Engineer: The target is the ribosomal silencing factor RsfS from Bradymonadales: MSNDTPLPSGSTPQTPSDGGNSDIYALNADEVDTETLARDIAGLTWDLKALNTKAIDLRGLVSYTDFVIVCTATSDRHVQAIAKHVQNSLSEAGYKPLGIEGVESGQWALIDFGDAILHIFNGSVRDEYDLERMWPDAPFLELEDGPDDLYGHFELQKL

The starting binder is a nanobody: QVQLQESGGGLVQAGDSLRLSCTTSGSTVRIYTMGWFRQAPGEEREFGASININDFTHYADSVKGRFTISRDNAKNTVYLQMNSLKAEDTAVYYCAASFSLYTLREERYQYWGQGTQVTVSS

Computed backbone of the complex, before any changes:
Amino acid sequence: MSNDTPLPSGSTPQTPSDGGNSDIYALNADEVDTETLARDIAGLTWDLKALNTKAIDLRGLVSYTDFVIVCTATSDRHVQAIAKHVQNSLSEAGYKPLGIEGVESGQWALIDFGDAILHIFNGSVRDEYDLERMWPDAPFLELEDGPDDLYGHFELQKL
Amino acid sequence: QVQLQESGGGLVQAGDSLRLSCTTSGSTVRIYTMGWFRQAPGEEREFGASININDFTHYADSVKGRFTISRDNAKNTVYLQMNSLKAEDTAVYYCAASFSLYTLREERYQYWGQGTQVTVSS
Repeated sequence: MSNDTPLPSGSTPQTPSDGGNSDIYALNADEVDTETLARDIAGLTWDLKALNTKAIDLRGLVSYTDFVIVCTATSDRHVQAIAKHVQNSLSEAGYKPLGIEGVESGQWALIDFGDAILHIFNGSVRDEYDLERMWPDAPFLELEDGPDDLYGHFELQKL
Repeated sequence: QVQLQESGGGLVQAGDSLRLSCTTSGSTVRIYTMGWFRQAPGEEREFGASININDFTHYADSVKGRFTISRDNAKNTVYLQMNSLKAEDTAVYYCAASFSLYTLREERYQYWGQGTQVTVSS
């Protein structure tokens, strides 16, 4: 950042309406399909060290979404941080959420992007709400870029 | 349509540092995930580093700790700072751009530069 200098005052030519940020969002939004959206959501969860991120492929099985992404956080603040990072990143790319629930409590957050839905579970809550079993015939989308240290069996702090 | 041009390659000694640059034109660099890939003689092209639109970075294990990717949006330029170079870093280095917000895979990058040669002599 240019030393956190605010925007130049409004007397600069061509500055206020150039809309560089809005152009960025429009270009990104036009080029992303739903599988890319799901992979991007998974990647954004890895940015903040979410554990055991999985993507359930519902294309052809239900009509209300194409993908459900689930991941595990290690604390209520970790749930909130992941949710904020995913929301901010996708909003800048032109994908505003249709609905957001559960972020403030930090136990189970849901962010509905329409074609993909993200669930962020605190610790052991994920085992209690085995969402993968709601669609036993749905395949997983292979997330080949998943960091090895974010997958496995973790001893998470209770309560 | 974005155009990418790499520069800064050359011949260096093992242990030296080198900084590669990738200048974009036709579009702004800030709307892309930018990546550096490399291809050694007789090898497949491999991921080196990436930086997304929020400046989150990712590195291949082989370069982590030695290479640093960065971006200067005002100059439409992406850099790869390569320190402690080894003979095994000898390769053609490619700059690439993707609409994806997170990708380490070359097939998800839509735009590519022509490459710049880096040769590390022992």

Where do they meet?

Analyst: At a largely helical, acidic patch. Numbering each chain sequentially, without an antibody scheme, the binder's CDR3 loop lies around target Asp40 and reaches Asp145. CDR2 meets target Asp47, His85 and Ser89, and CDR1 rests near target Ile24. All structures and binding effects here are computed, not measured.

Engineer: The starting design is our parent until a substitution improves on it. What does L101P do in CDR3?

Analyst: Leu101 nestles against target Asp40, Leu90 and Ala93, and its backbone hydrogen-bonds to Asp40. With proline, computed binding goes down sharply. No reliable pose emerges, but proline has no backbone NH and little reach, so both the bond and the packing probably suffer.

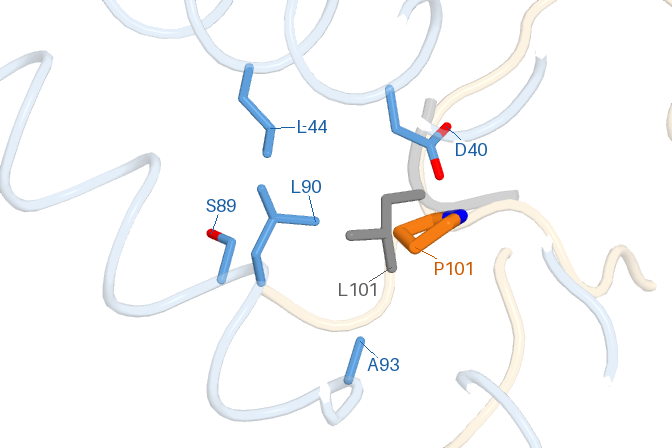
L101P overlaid on the parent's pose, with the old side chain gray, the new one orange, and target residues including Asp40, Leu90 and Ala93 blue. Only one of the repeated predictions is pictured each time, with dashes for its possible hydrogen bonds; the discussion ignores those that don't recur across predictions.

Engineer: And L101I, at the same spot?

Analyst: Replacing that leucine beside target Leu90 and Ala93 is predicted to diminish binding greatly, again leaving the pose uncertain. Isoleucine is equally large but branches nearer the backbone, which suggests that shape matters here as well as hydrophobicity.

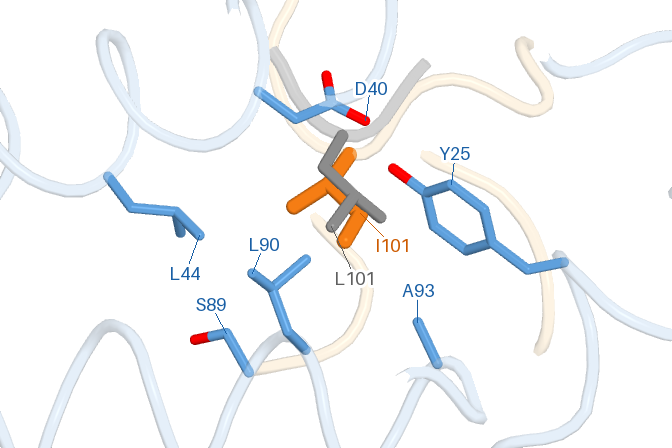
L101I beside target Tyr25, Asp40, Leu90 and Ala93.

Engineer: What about I31L in CDR1?

Analyst: Ile31 touches target Ile24 and Leu27. Computed binding goes up, and this becomes the parent. Leu31 retains only the Leu27 contact, and the pose shifts. The binder may sit better overall, though the local contacts don't explain the gain.

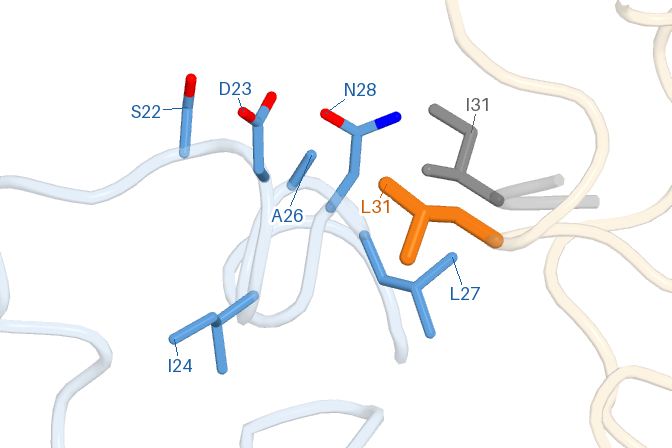
I31L near target Ile24 and Leu27.

Engineer: How does L104K fare in CDR3?

Analyst: Leu104 leans on target Asp145 and hydrogen-bonds to it through the backbone. Lysine is predicted to diminish binding. The bond survives, but the packing goes, as does binder Phe56's contact with target Leu48. No salt bridge appears, so the opposite charge apparently fails to repay those losses.

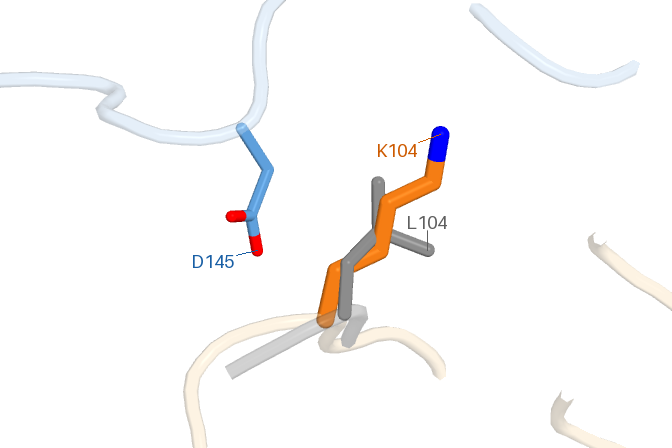
L104K beside target Asp145.

Engineer: And Q110D, further along CDR3?

Analyst: Gln110 has no lasting contact with the target. Computed binding goes down in this round. Aspartate makes none either, so contacts offer no explanation, although extra negative charge may be unwelcome near an acidic surface.

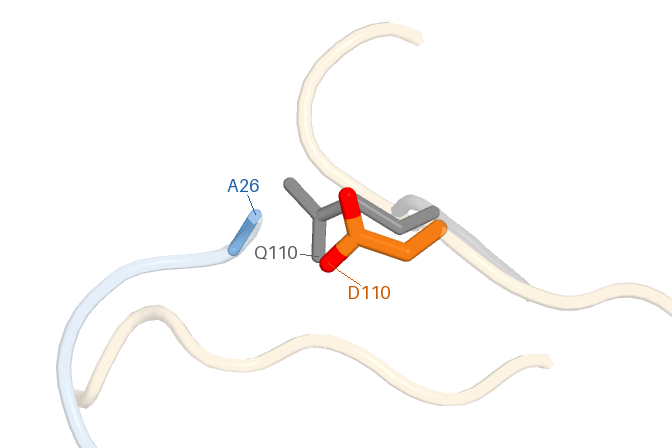
Q110D with target Ala26.

Engineer: What happens with L104I?

Analyst: The parent's Leu104 still has its packing and backbone bond to target Asp145. Here computed binding goes far down. Isoleucine keeps the packing but loses the bond, perhaps because its branching alters the backbone's position.

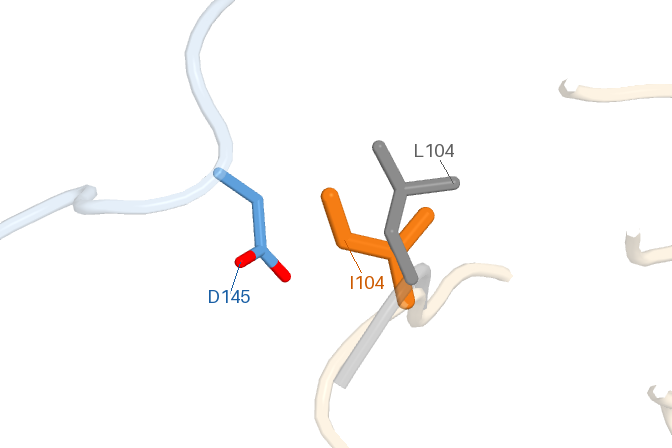
L104I next to target Asp145.

Engineer: What does Y102W do in CDR3?

Analyst: In the parent, Tyr102 lies against target Gly43, Trp46 and Asp47. Tryptophan is predicted to boost binding and is carried forward. It touches target Gly43, Trp46 and Glu144, hydrogen-bonds to Asp47 and the Gly43 backbone, and bonds to Asp40 through its own backbone. Glycine's lack of a side chain plausibly leaves room for the broader ring.

The neighbours adjust too. Binder Thr103 and the Leu104 backbone gain hydrogen bonds to target Glu144, while Leu104 leaves Asp145. Binder Arg108 trades contact with target Arg39 for a hydrogen bond to Thr36.

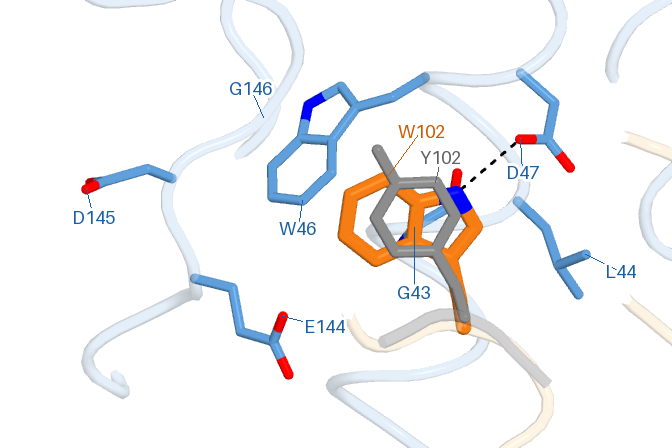
Y102W among target Gly43, Trp46, Asp47 and Glu144.

Engineer: And H58N in CDR2?

Analyst: His58 hydrogen-bonds to target Asp47. With asparagine, computed binding goes up, giving a new parent. Asn58 has no stable target contact, but binder Phe99 now reaches target Ile24, and binder Arg108 returns to target Arg39, giving up Thr36. The cause is unclear, though binder Trp102's bond to Asp47 may make the histidine dispensable.

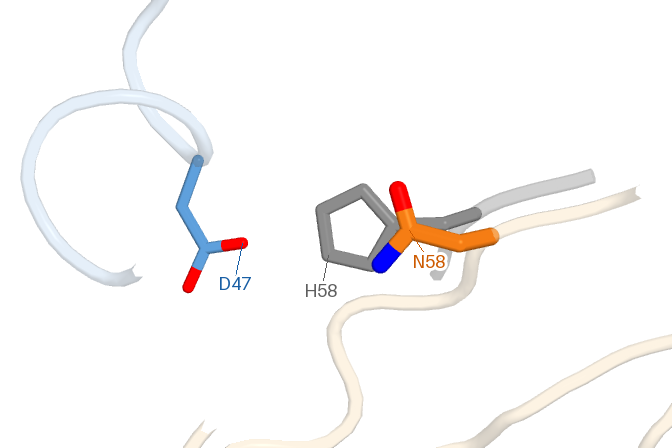
H58N near target Asp47.

Engineer: What about L31Y?

Analyst: By now Leu31 only grazes target Ser22, Ile24 and Leu27. Tyrosine sends computed binding down. It contacts target Asn21 and Ile24, while binder Tyr32 and Phe99 both lose Ile24, so the larger ring seems to displace its neighbours.

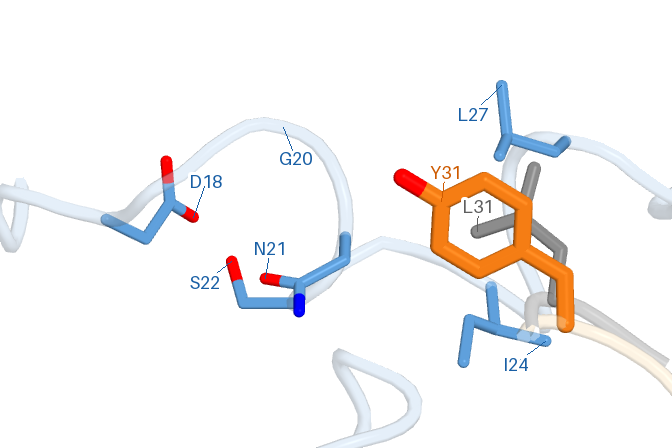
L31Y near target Asn21, Ile24 and Leu27.

Engineer: How does L101M compare with the parent?

Analyst: Leu101 now sits among target Tyr25, Asp40, Leu90 and Ala93. The substitution is predicted to diminish binding. Methionine keeps the backbone bond to Asp40 and most of the packing, but exchanges target Leu90 for Leu44 and Ser89. Its flexible, unbranched chain probably fills the hollow less snugly.

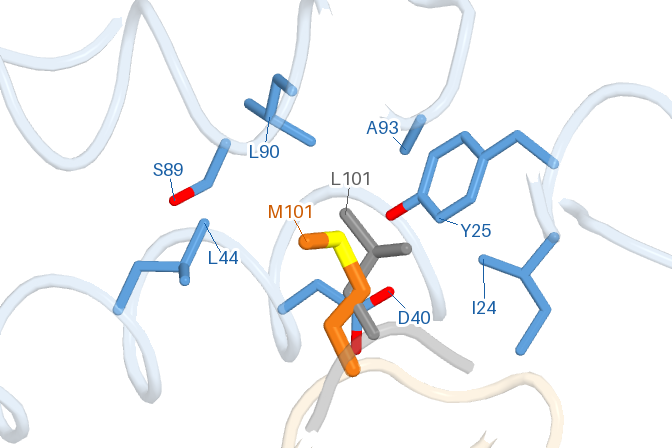
L101M among target Tyr25, Leu44, Ser89 and Leu90.

Engineer: And W102F?

Analyst: Trp102 spans target Gly43, Trp46 and Glu144, with hydrogen bonds to Asp40, Gly43 and Asp47. Computed binding goes down steeply, and the variant cannot be placed with confidence. Phenylalanine is smaller and lacks the side-chain hydrogen-bond donor that tryptophan and tyrosine both offer, so aromatic character alone appears insufficient.

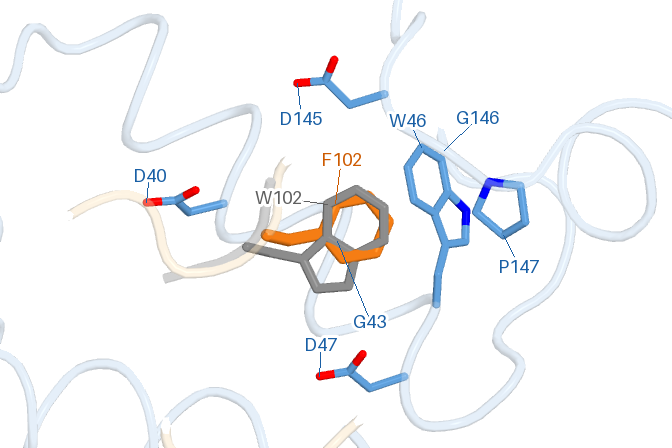
W102F beside target Gly43, Trp46 and Asp47.

Engineer: What comes of R105W in CDR3?

Analyst: Arg105 rests against target Glu144. Computed binding is essentially unchanged, so the parent stays. Tryptophan spreads over target Glu142, Leu143 and Glu144 and adds a backbone bond to Glu144. Binder Arg108 gains a salt bridge to target Asp40, but binder Trp102 loses its backbone bond there. The gains and the loss may cancel.

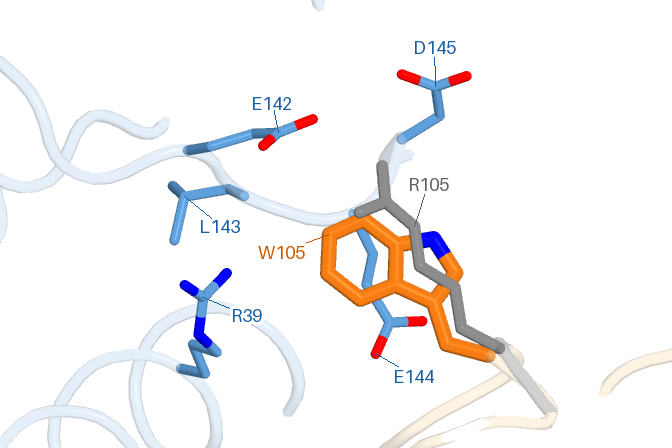
R105W alongside target Glu142, Leu143 and Glu144.

Engineer: And S98L, in the same loop?

Analyst: Ser98 just brushes target Ile24. Leucine is predicted to diminish binding severely. There is no dependable pose to interpret, but the loop may need a small or polar residue here to hold its shape.

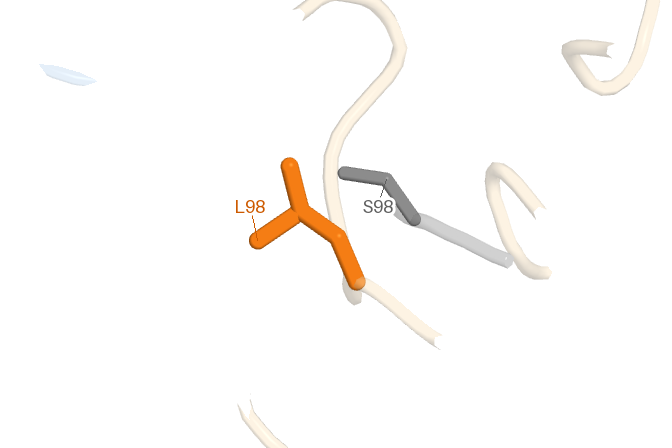
S98L, with no target residue close enough to be drawn.

Engineer: What does F56L do in CDR2?

Analyst: Phe56 covers target Asp47, Leu48 and His85. With leucine, computed binding goes down. Only the Asp47 contact remains, suggesting that it takes the ring's breadth to span this patch.

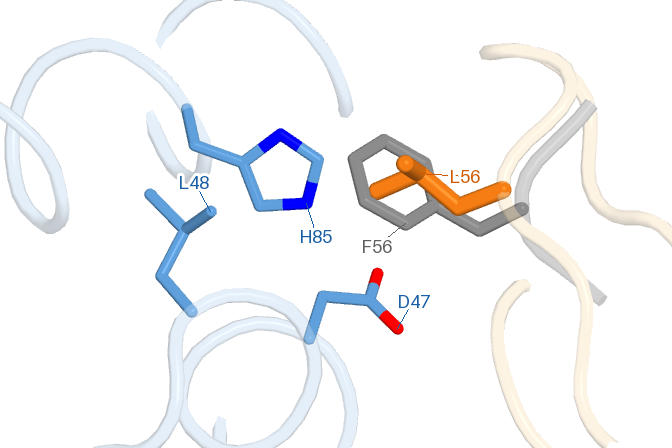
F56L against target Asp47, Leu48 and His85.

Engineer: How about L101Y?

Analyst: Leu101 occupies the hollow lined by target Tyr25, Asp40, Leu90 and Ala93. Computed binding goes down by a wide margin. Tyrosine keeps its Asp40 contacts but turns toward target Gly43, Leu44 and Asp47, hydrogen-bonding to the last, and the pose shifts.

New contacts form, including a salt bridge from binder Arg105 to target Glu144. However, binder Tyr32, Phe99 and Trp102 lose their respective holds on target Ile24, Val32 and Asp40. The ring is probably too large for leucine's place.

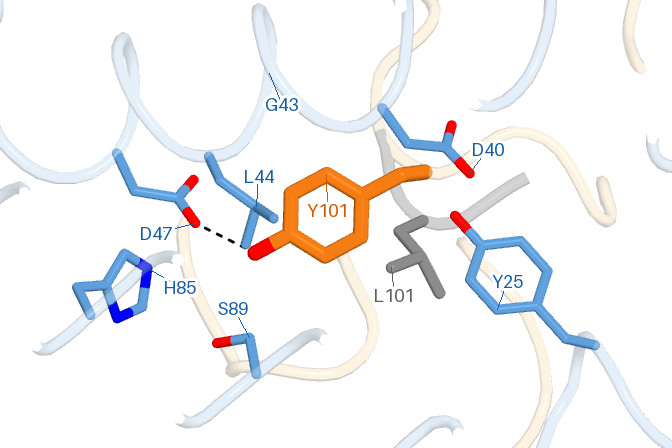
L101Y among target Asp40, Gly43, Leu44 and Asp47.

Engineer: And Y32R in CDR1?

Analyst: Tyr32 lies against target Ile24. Arginine is predicted to diminish binding. It still touches Ile24, but the binder shifts: its Phe99 loses target Ile24 and Asn28, and its Asn58 replaces its Asn52 in bonding to target Asp47. The tyrosine ring may help keep the loops seated.

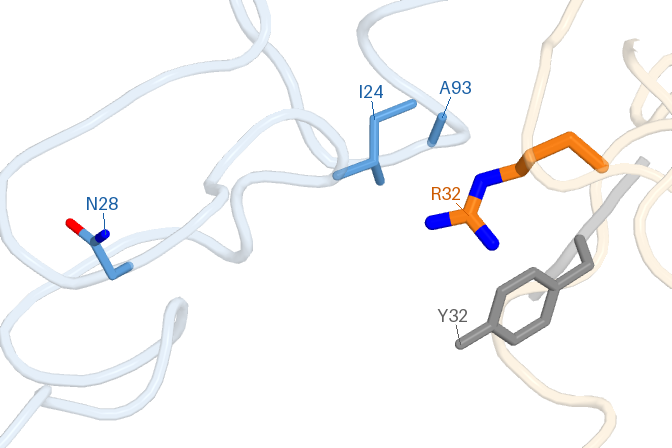
Y32R near target Ile24, Asn28 and Ala93.

Engineer: Which design comes out best overall?

Analyst: The one carrying I31L, Y102W and H58N, which together are predicted to boost binding greatly over the start, with a confidently modelled interface: QVQLQESGGGLVQAGDSLRLSCTTSGSTVRLYTMGWFRQAPGEEREFGASININDFTNYADSVKGRFTISRDNAKNTVYLQMNSLKAEDTAVYYCAASFSLWTLREERYQYWGQGTQVTVSS

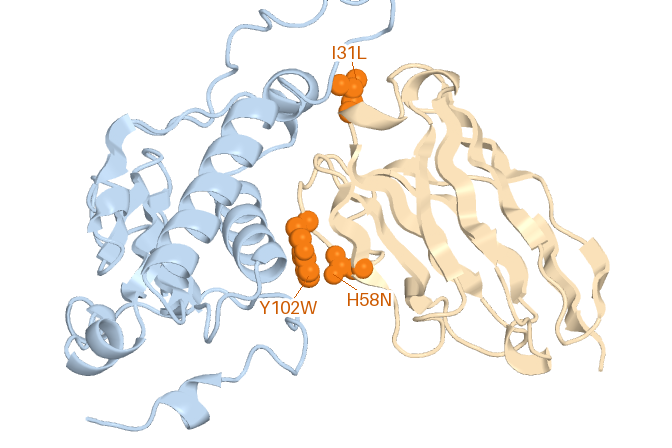
The whole final complex, with the target pale blue, the binder pale orange, and the side chains from I31L, Y102W and H58N as orange spheres.

Engineer: So what does this target want from a binder?

Analyst: The predictions favor a CDR3 anchored on target Asp40 by hydrogen bonds from binder Ser100 and the backbones of positions 101 and 102. Position 101 prefers leucine's shape against target Leu90 and Ala93. Position 102 prefers tryptophan, a broad ring that can also donate a hydrogen bond, over target Gly43 and Trp46. Binder residues 103 to 105 hold the target loop at Glu144, with leucine the best residue tried at 104.

Around that core, they favor aromatic rings at binder positions 56 and 32, facing target His85 and Ile24 respectively, along with leucine at 31 and asparagine at 58. Binder Phe99, Asn52 and Asn54 also make contacts, though no round tests them.

They disfavor proline, isoleucine, methionine or tyrosine at binder position 101, phenylalanine at 102, lysine or isoleucine at 104, added bulk at 31 or 98, and aspartate at 110. On this surface, new contacts tend not to raise computed binding when they dislodge those around target Asp40 and Ile24.